# Editing a minibinder against a Thermotogaceae dTTP/UTP pyrophosphatase

The target is a dTTP/UTP pyrophosphatase from Thermotogaceae.

Target sequence: MQPRLILASTSPRRRKLLKIFLKEFEIVDPQIPEIPESSAEETARKLSLLKALSVFERNPDAIVIGADTVVEIDGKILGKPENPNEAKQQLLTLSGRWHTVHTAVAVVNKLEVWQKHFVAKVKFRKVPNDFIDFYANNFSVGKAGSYGLQDLGAVFVEHIVGDPYVVIGLPIGELALYLKKKGWWNFETTREDDQSWF

Starting minibinder: DEEEELLVRAFTIVAEPFKEGKIPGFGEAAKKIVSDGEPGSALEVLKRAVEYFKEKKEESEDDEEGEEIEEVYEEVLELYEEYEKYLQ

Here is the predicted structure of the unmutated complex.
């Protein structure tokens, strides 16, 4: 018997990550303003919880998953670029340097709330300007820090310290273990399809 | 019935002034009210909310933000006391 699970996110990345182990779940747009705090950790905690709560208030019989991902360098949050020029500047700022990715996940239902904040450190290699230009024009818009590990942006990444799924935007290892502990998922309900990326 | 909605009521009271921009710092509030990596029941969330807003009230100034903090404190405390009476 499957509980009613909702992902409070319209992010294609998070949907794909959750499908790795969950057979069925609903997607609901949280429809909240994404107003940052002064710090990356507080921003991720705030937005992950508010996304889950907004959807939970409308679906109190569900188990709701919210998440938020924030990229920071030099103590400054790098948001989602609005255009390719902004994306290019963010990628130039990151090139050849370490930066920090924060993801927080919240799970809310009528009995309890669970939240956890995760951090990964990522080093970009020095990347040629023509690749930065190409990526900024074709892939960057809509992504915090102007890149995604799950696509061609993998070329930027030299090192990761921590969980790479934190970088993509949903730490599915910890999430799956929490859901299993609660009896809301187990490996026998995992999808049977071919999950090979190759 | 009322027990099943306690968590919704608690978070409605707590989250609304932050969503409206009347009180800054919901990320820090969430960190204090919901333990990192450990689930919190409705009672635990409410108790921690009371403690958090009591402390914030004591630190606040006599301005609009401080008045909002005091209002939230009174609302979460009232809900917490209502819930305790129900358990009796």
């Amino acid at each position: 018997m499957q509980p009613r699970l909702i992902l409070a996110s319209t992010s294609p990345r998070r949907r794909k990550l959750l499908k790795i182990f969950l057979k069925e779940f609903e997607i609901v747009d949280p429809q909240i303003p994404e107003i940052p705090e002064s710090s990356a950790e507080e921003t991720a905690r705030k937005l992950s919880l508010l996304k889950a709560l907004s959807v939970f208030e409308r679906n109190p019989d569900a188990i709701v998953i919210g998440a938020d991902t924030v990229v920071e360098i030099d103590g400054k949050i790098l948001g989602k670029p609005e255009n390719p020029n902004e994306a290019k500047q963010q990628l130039l700022t990151l090139s050849g340097r370490w930066h920090t990715v924060h993801t927080a996940v919240a799970v809310v239902n009528k009995l309890e709330v669970w939240q956890k904040h995760f951090v990964a450190k990522v080093k970009f290699r020095k990347v040629p300007n023509d690749f930065i230009d190409f990526y900024a024009n074709n892939f960057s818009v809509g992504k915090a820090g102007s890149y995604g590990l799950q696509d061609l942006g993998a070329v930027f990444v030299e090192h990761i310290v921590g969980d790479p799924y934190v970088v993509i935007g949903l730490p599915i290892g910890e999430l799956a273990l929490y859901l299993k502990k609660k009896g809301w998922w187990n490996f026998e309900t995992t999808r049977e399809d071919d999950q090979s990326w190759f | 019935d009322e027990e099943e909605e306690l968590l919704v009521r608690a978070f409605t009271i707590v989250a609304e002034p932050f969503k409206e921009g009347k009180i800054p710092g919901f990320g820090e509030a969430a960190k204090k009210i919901v333990s990192d990596g450990e689930p919190g029941s409705a009672l635990e969330v409410l108790k921690r909310a009371v403690e958090y807003f009591k402390e914030k009230k004591e630190e606040s100034e006599d301005d609009e933000e401080g008045e909002e903090i005091e209002e939230v404190y009174e609302e979460v405390l009232e809900l917490y006391e209502e819930y305790e009476k129900y358990l009796q």

The structures and binding outcomes here are all computed predictions, with no measurements behind them.

1. The starting design is our baseline, and the first step is p.Thr12Arg/p.Gly25Leu/p.Glu28Tyr. The original residues graze target Glu57, Glu37 and Glu42, respectively. The predicted effect on binding is a large impairment. The variant cannot be placed reliably on the target, and no single edit can be blamed from this step.

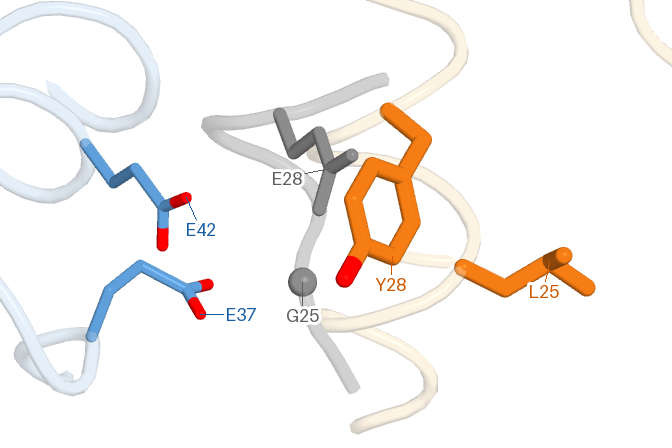
Binder edits p.Glu28Tyr and p.Gly25Leu beside target Glu37 and Glu42, with old side chains gray, new ones orange and target residues blue. In every panel, a dashed line is a polar contact in that particular model; only those that persist from model to model count as bonds in the text.

2. The edit p.Asp36Thr changes a loop aspartate that lies against target Arg45 and Lys116, forms a salt bridge with that arginine and hydrogen-bonds to the target's His117 backbone. As a result, much predicted affinity is lost, and no dependable pose emerges. Neutral, branched threonine probably cannot replace a carboxylate in this basic patch.

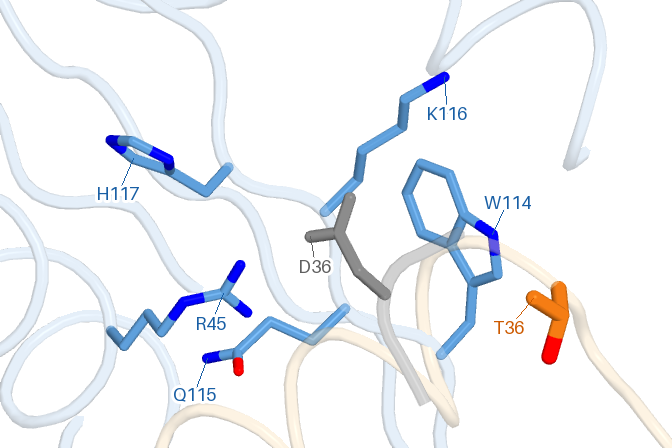
Binder p.Asp36Thr, overlaid on the baseline pose, with target Arg45, Lys116 and His117.

3. Next, p.Lys31Glu reverses a charge in helix 2, where the lysine pairs with target Glu41 and rests on target Arg45. Against the baseline, the variant is at a large disadvantage in predicted binding. Its placement is uncertain, but I suspect an attraction to Glu41 has become a repulsion.

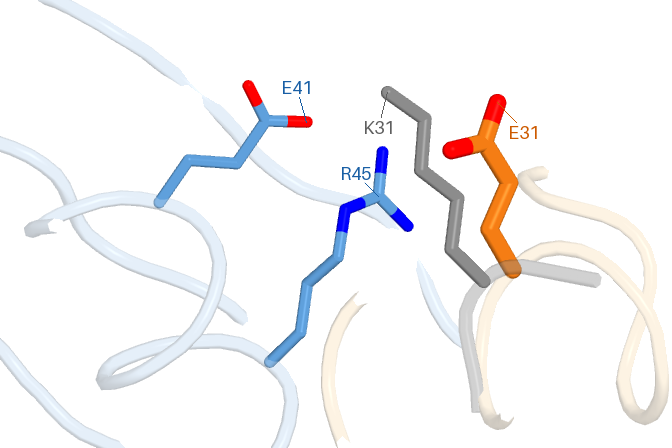
Binder p.Lys31Glu with target Glu41 and Arg45.

4. In p.Asp36Tyr/p.Glu38Ile/p.Pro39Ile, the binder gives up the aspartate paired with target Arg45, a glutamate skimming target Val113 and Trp114, and a proline resting on target Glu112 and Trp114. My reading of the prediction is that binding weakens greatly. There is no trustworthy pose to inspect. Losing the aspartate may be enough, as in step 2, though the isoleucines could contribute.

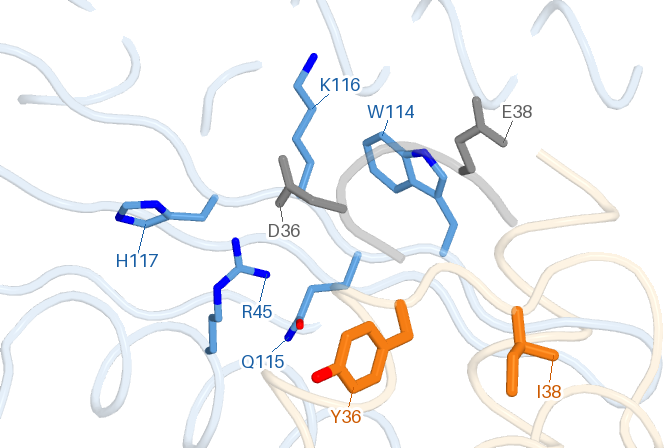
Binder p.Asp36Tyr and p.Glu38Ile, overlaid on the baseline pose, with target Arg45 and Trp114 through His117.

5. With p.Lys31Leu, a hydrophobic residue replaces the lysine bridging to target Glu41. At a glance, this seems to hurt modelled binding, and the complex is poorly defined. Leucine presumably loses the salt bridge without adding repulsion, which would explain a smaller penalty than glutamate's.

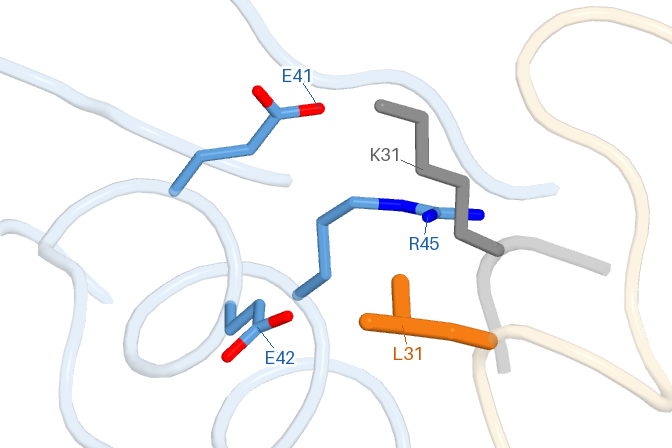
Binder p.Lys31Leu with target Glu41, Glu42 and Arg45.

6. The step p.Gly25Lys/p.Lys31Tyr/p.Ala42Met changes the same lysine, plus residues that brush target Glu37 and Leu111. The computed verdict is a probable impairment, with no settled binding mode. The missing partner for target Glu41 is again a suspect, but the edits are confounded.

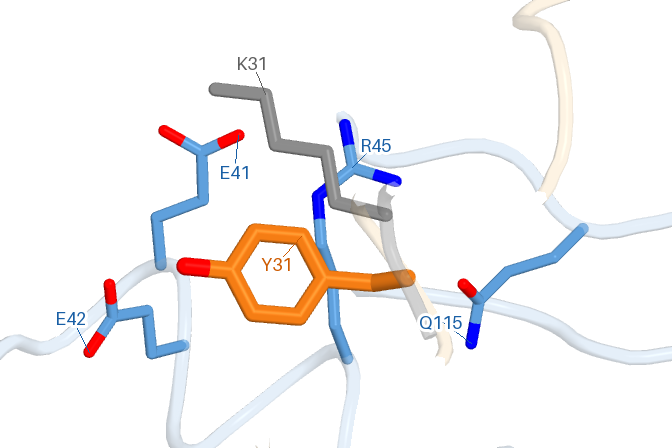
Binder p.Lys31Tyr, overlaid on the baseline pose, with target Glu41, Glu42, Arg45 and Gln115.

7. Now comes p.Leu7Arg/p.Gly25Tyr/p.Gly27Asn. The helix 1 leucine leans on target Lys110 and Glu112; both glycines sit near target Glu37, and binder Gly27 also grazes target Glu42, Arg45 and Lys46. With these edits, expected affinity falls sharply, and the binder finds no convincing position. Arginine beside a target lysine could be unfavorable, as could bulk where the glycines were.

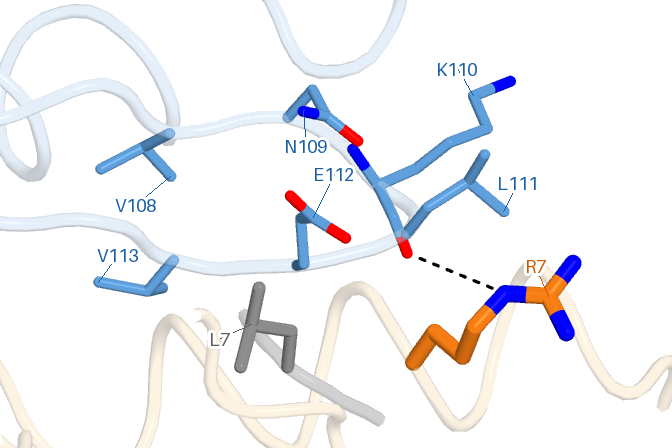
Binder p.Leu7Arg with target Val108 through Val113.

8. The edit p.Gly40Lys adds a side chain to a loop residue whose backbone hydrogen-bonds to that of target Val113. In predicted binding, the advantage goes to the baseline. Without a reliable pose, I can only suggest that a long, charged side chain is awkward beside this backbone pairing.

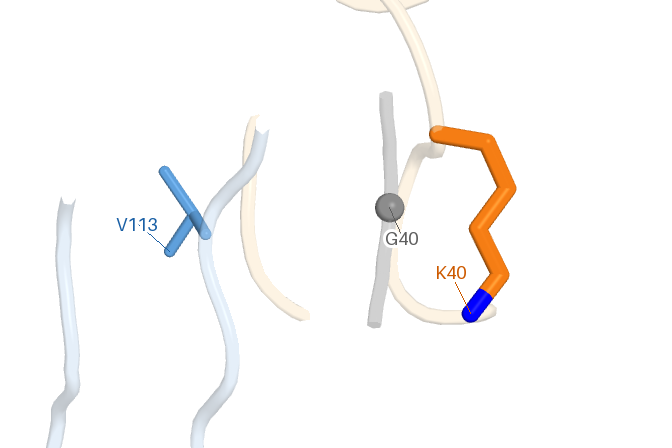
Binder p.Gly40Lys with target Val113.

9. In the same loop, p.Gly37Gln replaces a glycine whose backbone hydrogen-bonds to target Trp114 and the main chain of target Gln115. Going by the model, I expect weaker binding. The new geometry is unresolved; such a close approach may need glycine's small size or conformational freedom.

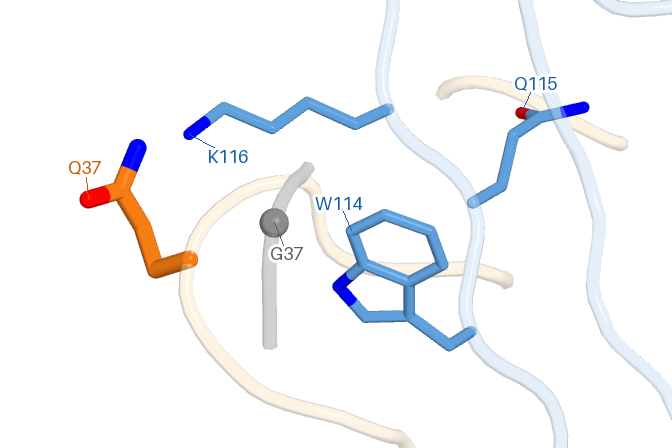
Binder p.Gly37Gln with target Trp114, Gln115 and Lys116.

10. The step p.Val34Tyr/p.Ser35Leu/p.Ser41Asn enlarges three loop residues. The valine sits against target Val113, while binder Ser35 skims target Gln115 and binder Ser41 skims target Leu111 and Glu112. The combination seems to hurt predicted binding and yields no credible pose. Crowding is plausible, though I cannot say where.

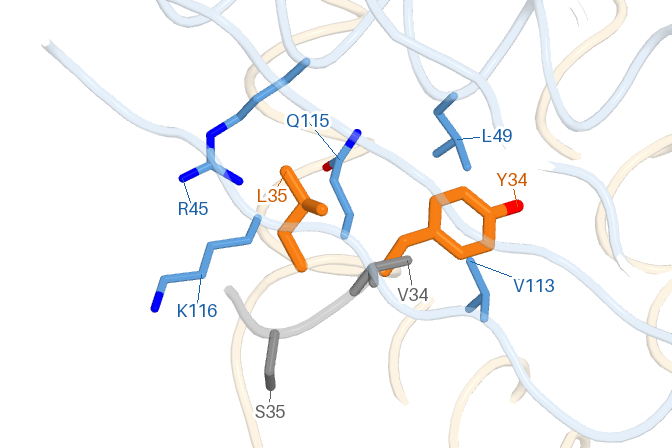
Binder p.Val34Tyr and p.Ser35Leu, overlaid on the baseline pose, with target Leu49, Val113 and Gln115.

11. Alone, p.Ser41Trp replaces the serine at the edge of target Leu111 and Glu112. The forecast for binding is a severe impairment, with the placement in doubt. So light a contact explains little; tryptophan may simply not fit, or may distort the loop.

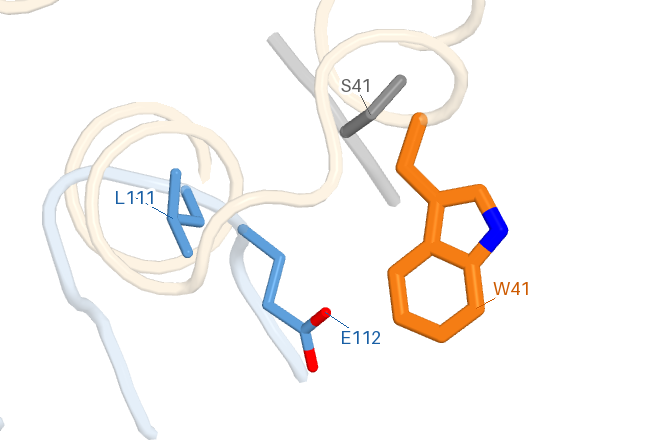
Binder p.Ser41Trp, overlaid on the baseline pose, with target Leu111 and Glu112.

12. Here p.Glu28Tyr appears by itself, at a helix 2 position just touching target Glu42. As a result, a great deal of computed affinity is lost, and no firm pose remains. This edit could therefore account for step 1, although the contacts do not reveal why it costs so much.

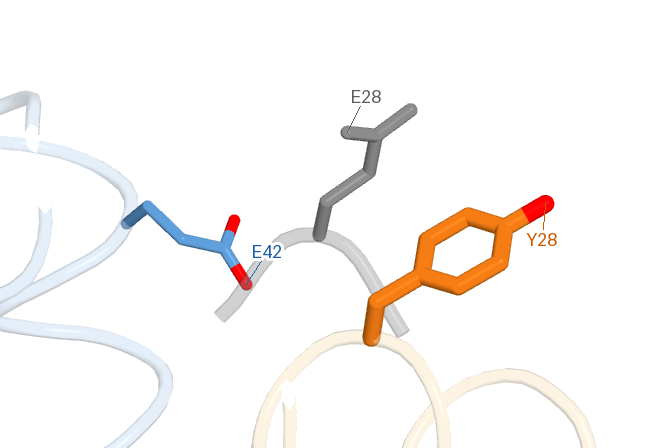
Binder p.Glu28Tyr with target Glu42.

13. Still on the starting design, p.Val8Gly removes a helix 1 side chain that rests on target Phe56. Against the baseline, the variant has a large advantage in predicted binding, and the edit is carried forward. The glycine hardly reaches Phe56, and glycine usually destabilizes helices, so the contacts do not explain the gain. Perhaps removing bulk lets the helix seat better.

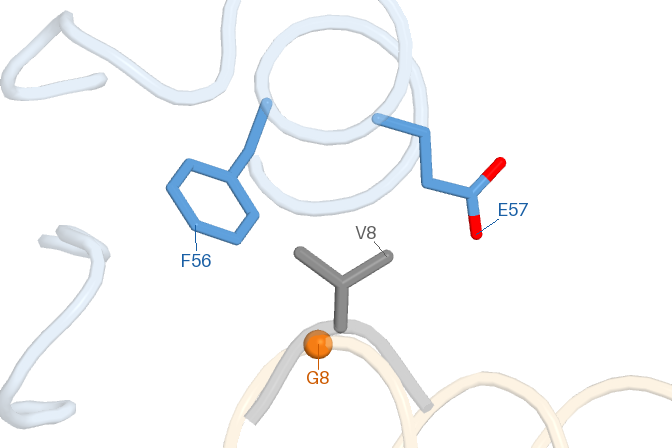
Binder p.Val8Gly with target Phe56 and Glu57.

14. On this new baseline, p.Thr12Ala/p.Gly40Val/p.Ala42Pro alters the threonine grazing target Glu57, the glycine paired with target Val113 and the alanine brushing target Leu111. I read the prediction as stronger binding, and all three edits join the baseline. Binder Ala12 now rests on target Glu57, Val40 keeps the backbone hydrogen bond, and Pro42, at the start of helix 3, lies against target Leu111 and Glu112. Binder Glu4 gains contact with target Pro60 and Asp61, while binder Leu7 trades target Glu112 for Phe56. Closer seating and a stiffer loop may both help, but the credit cannot be divided. Position 40 evidently need not be glycine in this context.

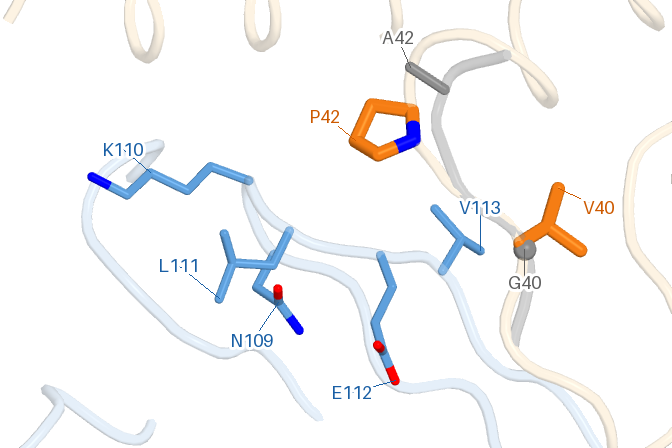
Binder p.Ala42Pro and p.Gly40Val with target Asn109 through Val113.

15. The edit p.Phe11Ala takes a helix 1 ring out of the hydrophobic patch formed by target Leu53, Phe56, Val108 and Val113. It seems roughly binding-neutral in the model, and the baseline stays. The alanine touches target Glu57 instead, while binder Glu4 and Pro42 lose their packing against target Lys110 and Glu112, respectively. Nothing in these contacts explains why the ring is dispensable.

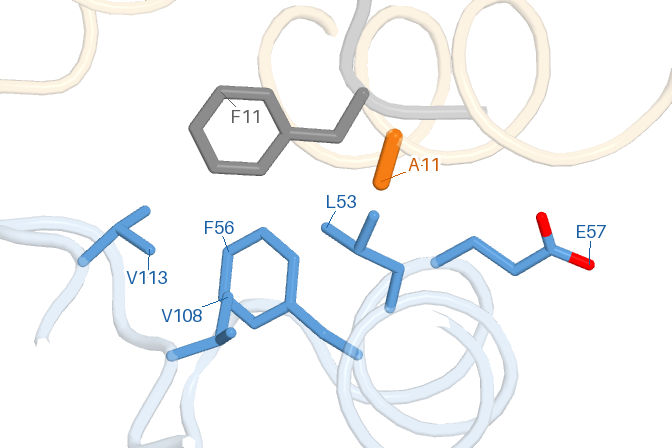
Binder p.Phe11Ala with target Leu53, Phe56, Glu57, Val108 and Val113.

16. Now p.Lys31Tyr is tried alone, replacing the lysine that lies along target Glu41 and Arg45 and forms a salt bridge with the former. The predicted result is a large impairment. Tyrosine hydrogen-bonds to target Glu41 and contacts Glu41, Glu42 and Arg45, but binder Asp36 no longer packs against that arginine. Taken with glutamate and leucine, this suggests that the positive charge matters and a neutral hydrogen bond is no substitute.

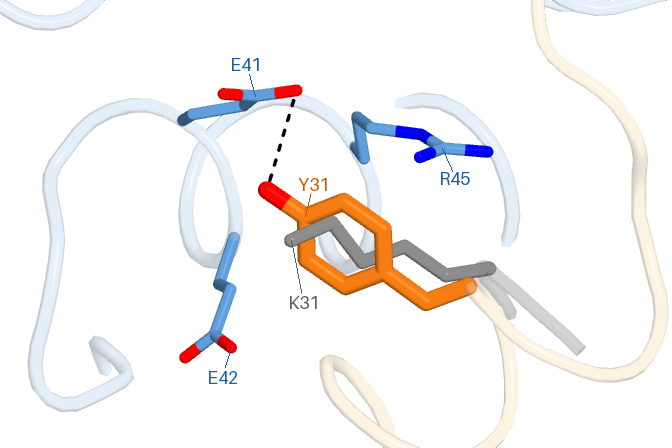
Binder p.Lys31Tyr with target Glu41, Glu42 and Arg45.

17. The step p.Val14Ile/p.Ala15Val/p.Phe18Tyr enlarges three helix 1 residues, of which only the alanine steadily touches the target, at Leu53. As a result, predicted affinity is lost. Binder Val15 reaches target Leu50, Leu53 and Ser54, the tyrosine meets Leu50, and the isoleucine makes no lasting contact. However, binder Lys19 and Glu4 lose packing against target Leu50 and Lys110, respectively, and binder Lys31 switches its salt bridge from target Glu41 to Glu42. The added bulk may displace better contacts than it makes.

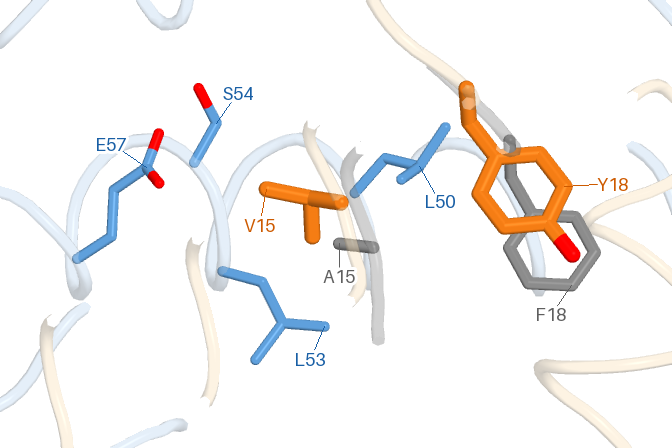
Binder p.Ala15Val and p.Phe18Tyr with target Leu50, Leu53, Ser54 and Glu57.

18. In helix 2, p.Phe26Pro replaces a residue whose ring lies on target Lys46, Leu49 and Leu50 and whose backbone hydrogen-bonds to target Glu37. In computed binding, the baseline wins by a wide margin. Proline merely grazes Glu37. Binder Ala30 picks up target Arg45, binder Lys19 loses its hydrogen bond to target Ser54, and binder Glu16 no longer sits close to the like-charged target Glu57. Proline lacks both the aromatic ring and a backbone NH, and either absence could explain the loss.

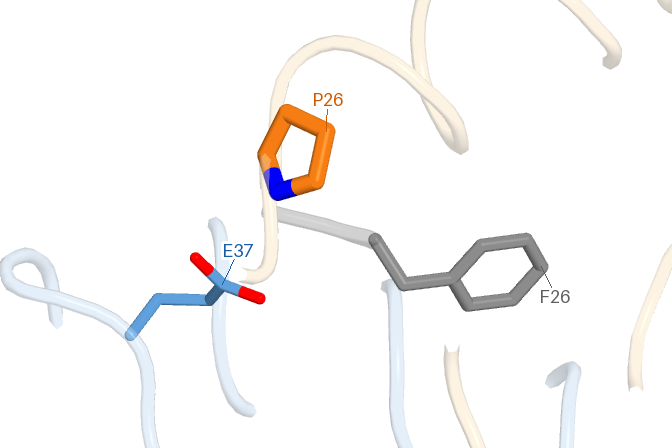
Binder p.Phe26Pro near target Glu37, with the baseline binder overlaid on the new pose.

The best design overall is that of step 14, carrying p.Val8Gly/p.Thr12Ala/p.Gly40Val/p.Ala42Pro. It is predicted to bind far better than the start, and its interface is modelled with confidence.

Final minibinder: DEEEELLGRAFAIVAEPFKEGKIPGFGEAAKKIVSDGEPVSPLEVLKRAVEYFKEKKEESEDDEEGEEIEEVYEEVLELYEEYEKYLQ

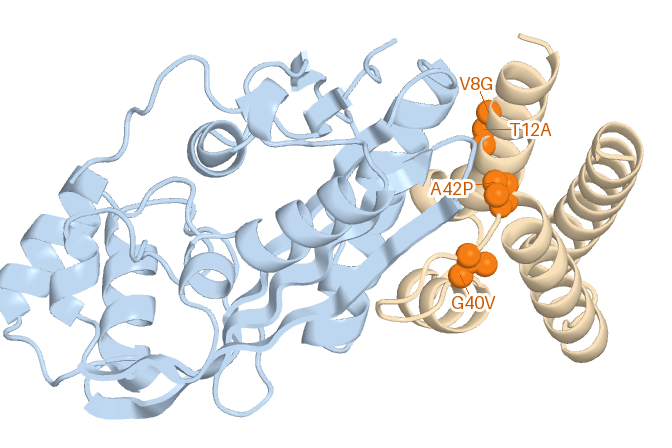
The final complex, with the target pale blue, the binder pale orange and side chains that differ from the start as orange spheres.

The predictions favor a binder that matches the target's charges locally, with Lys31 opposite target Glu41 and Asp36 against target Arg45 and Lys116. They also favor keeping binder Phe26, with its ring on target Leu49 and Leu50 and its backbone bonded to target Glu37. The binder's loop should pair its backbone with target Val113 through Gln115, using glycine at 37 and a small residue such as serine at 41.

Along helix 1, the models prefer glycine to valine at 8, facing target Phe56, while the ring at 11 appears optional. Binder Ala12, Val40 and Pro42 are favored as a set. The changes to avoid, on these predictions, are removing the charge at 31 or 36, proline at 26, tyrosine at 28, glutamine at 37, lysine at 40, tryptophan at 41, and enlarging 14, 15 and 18 together.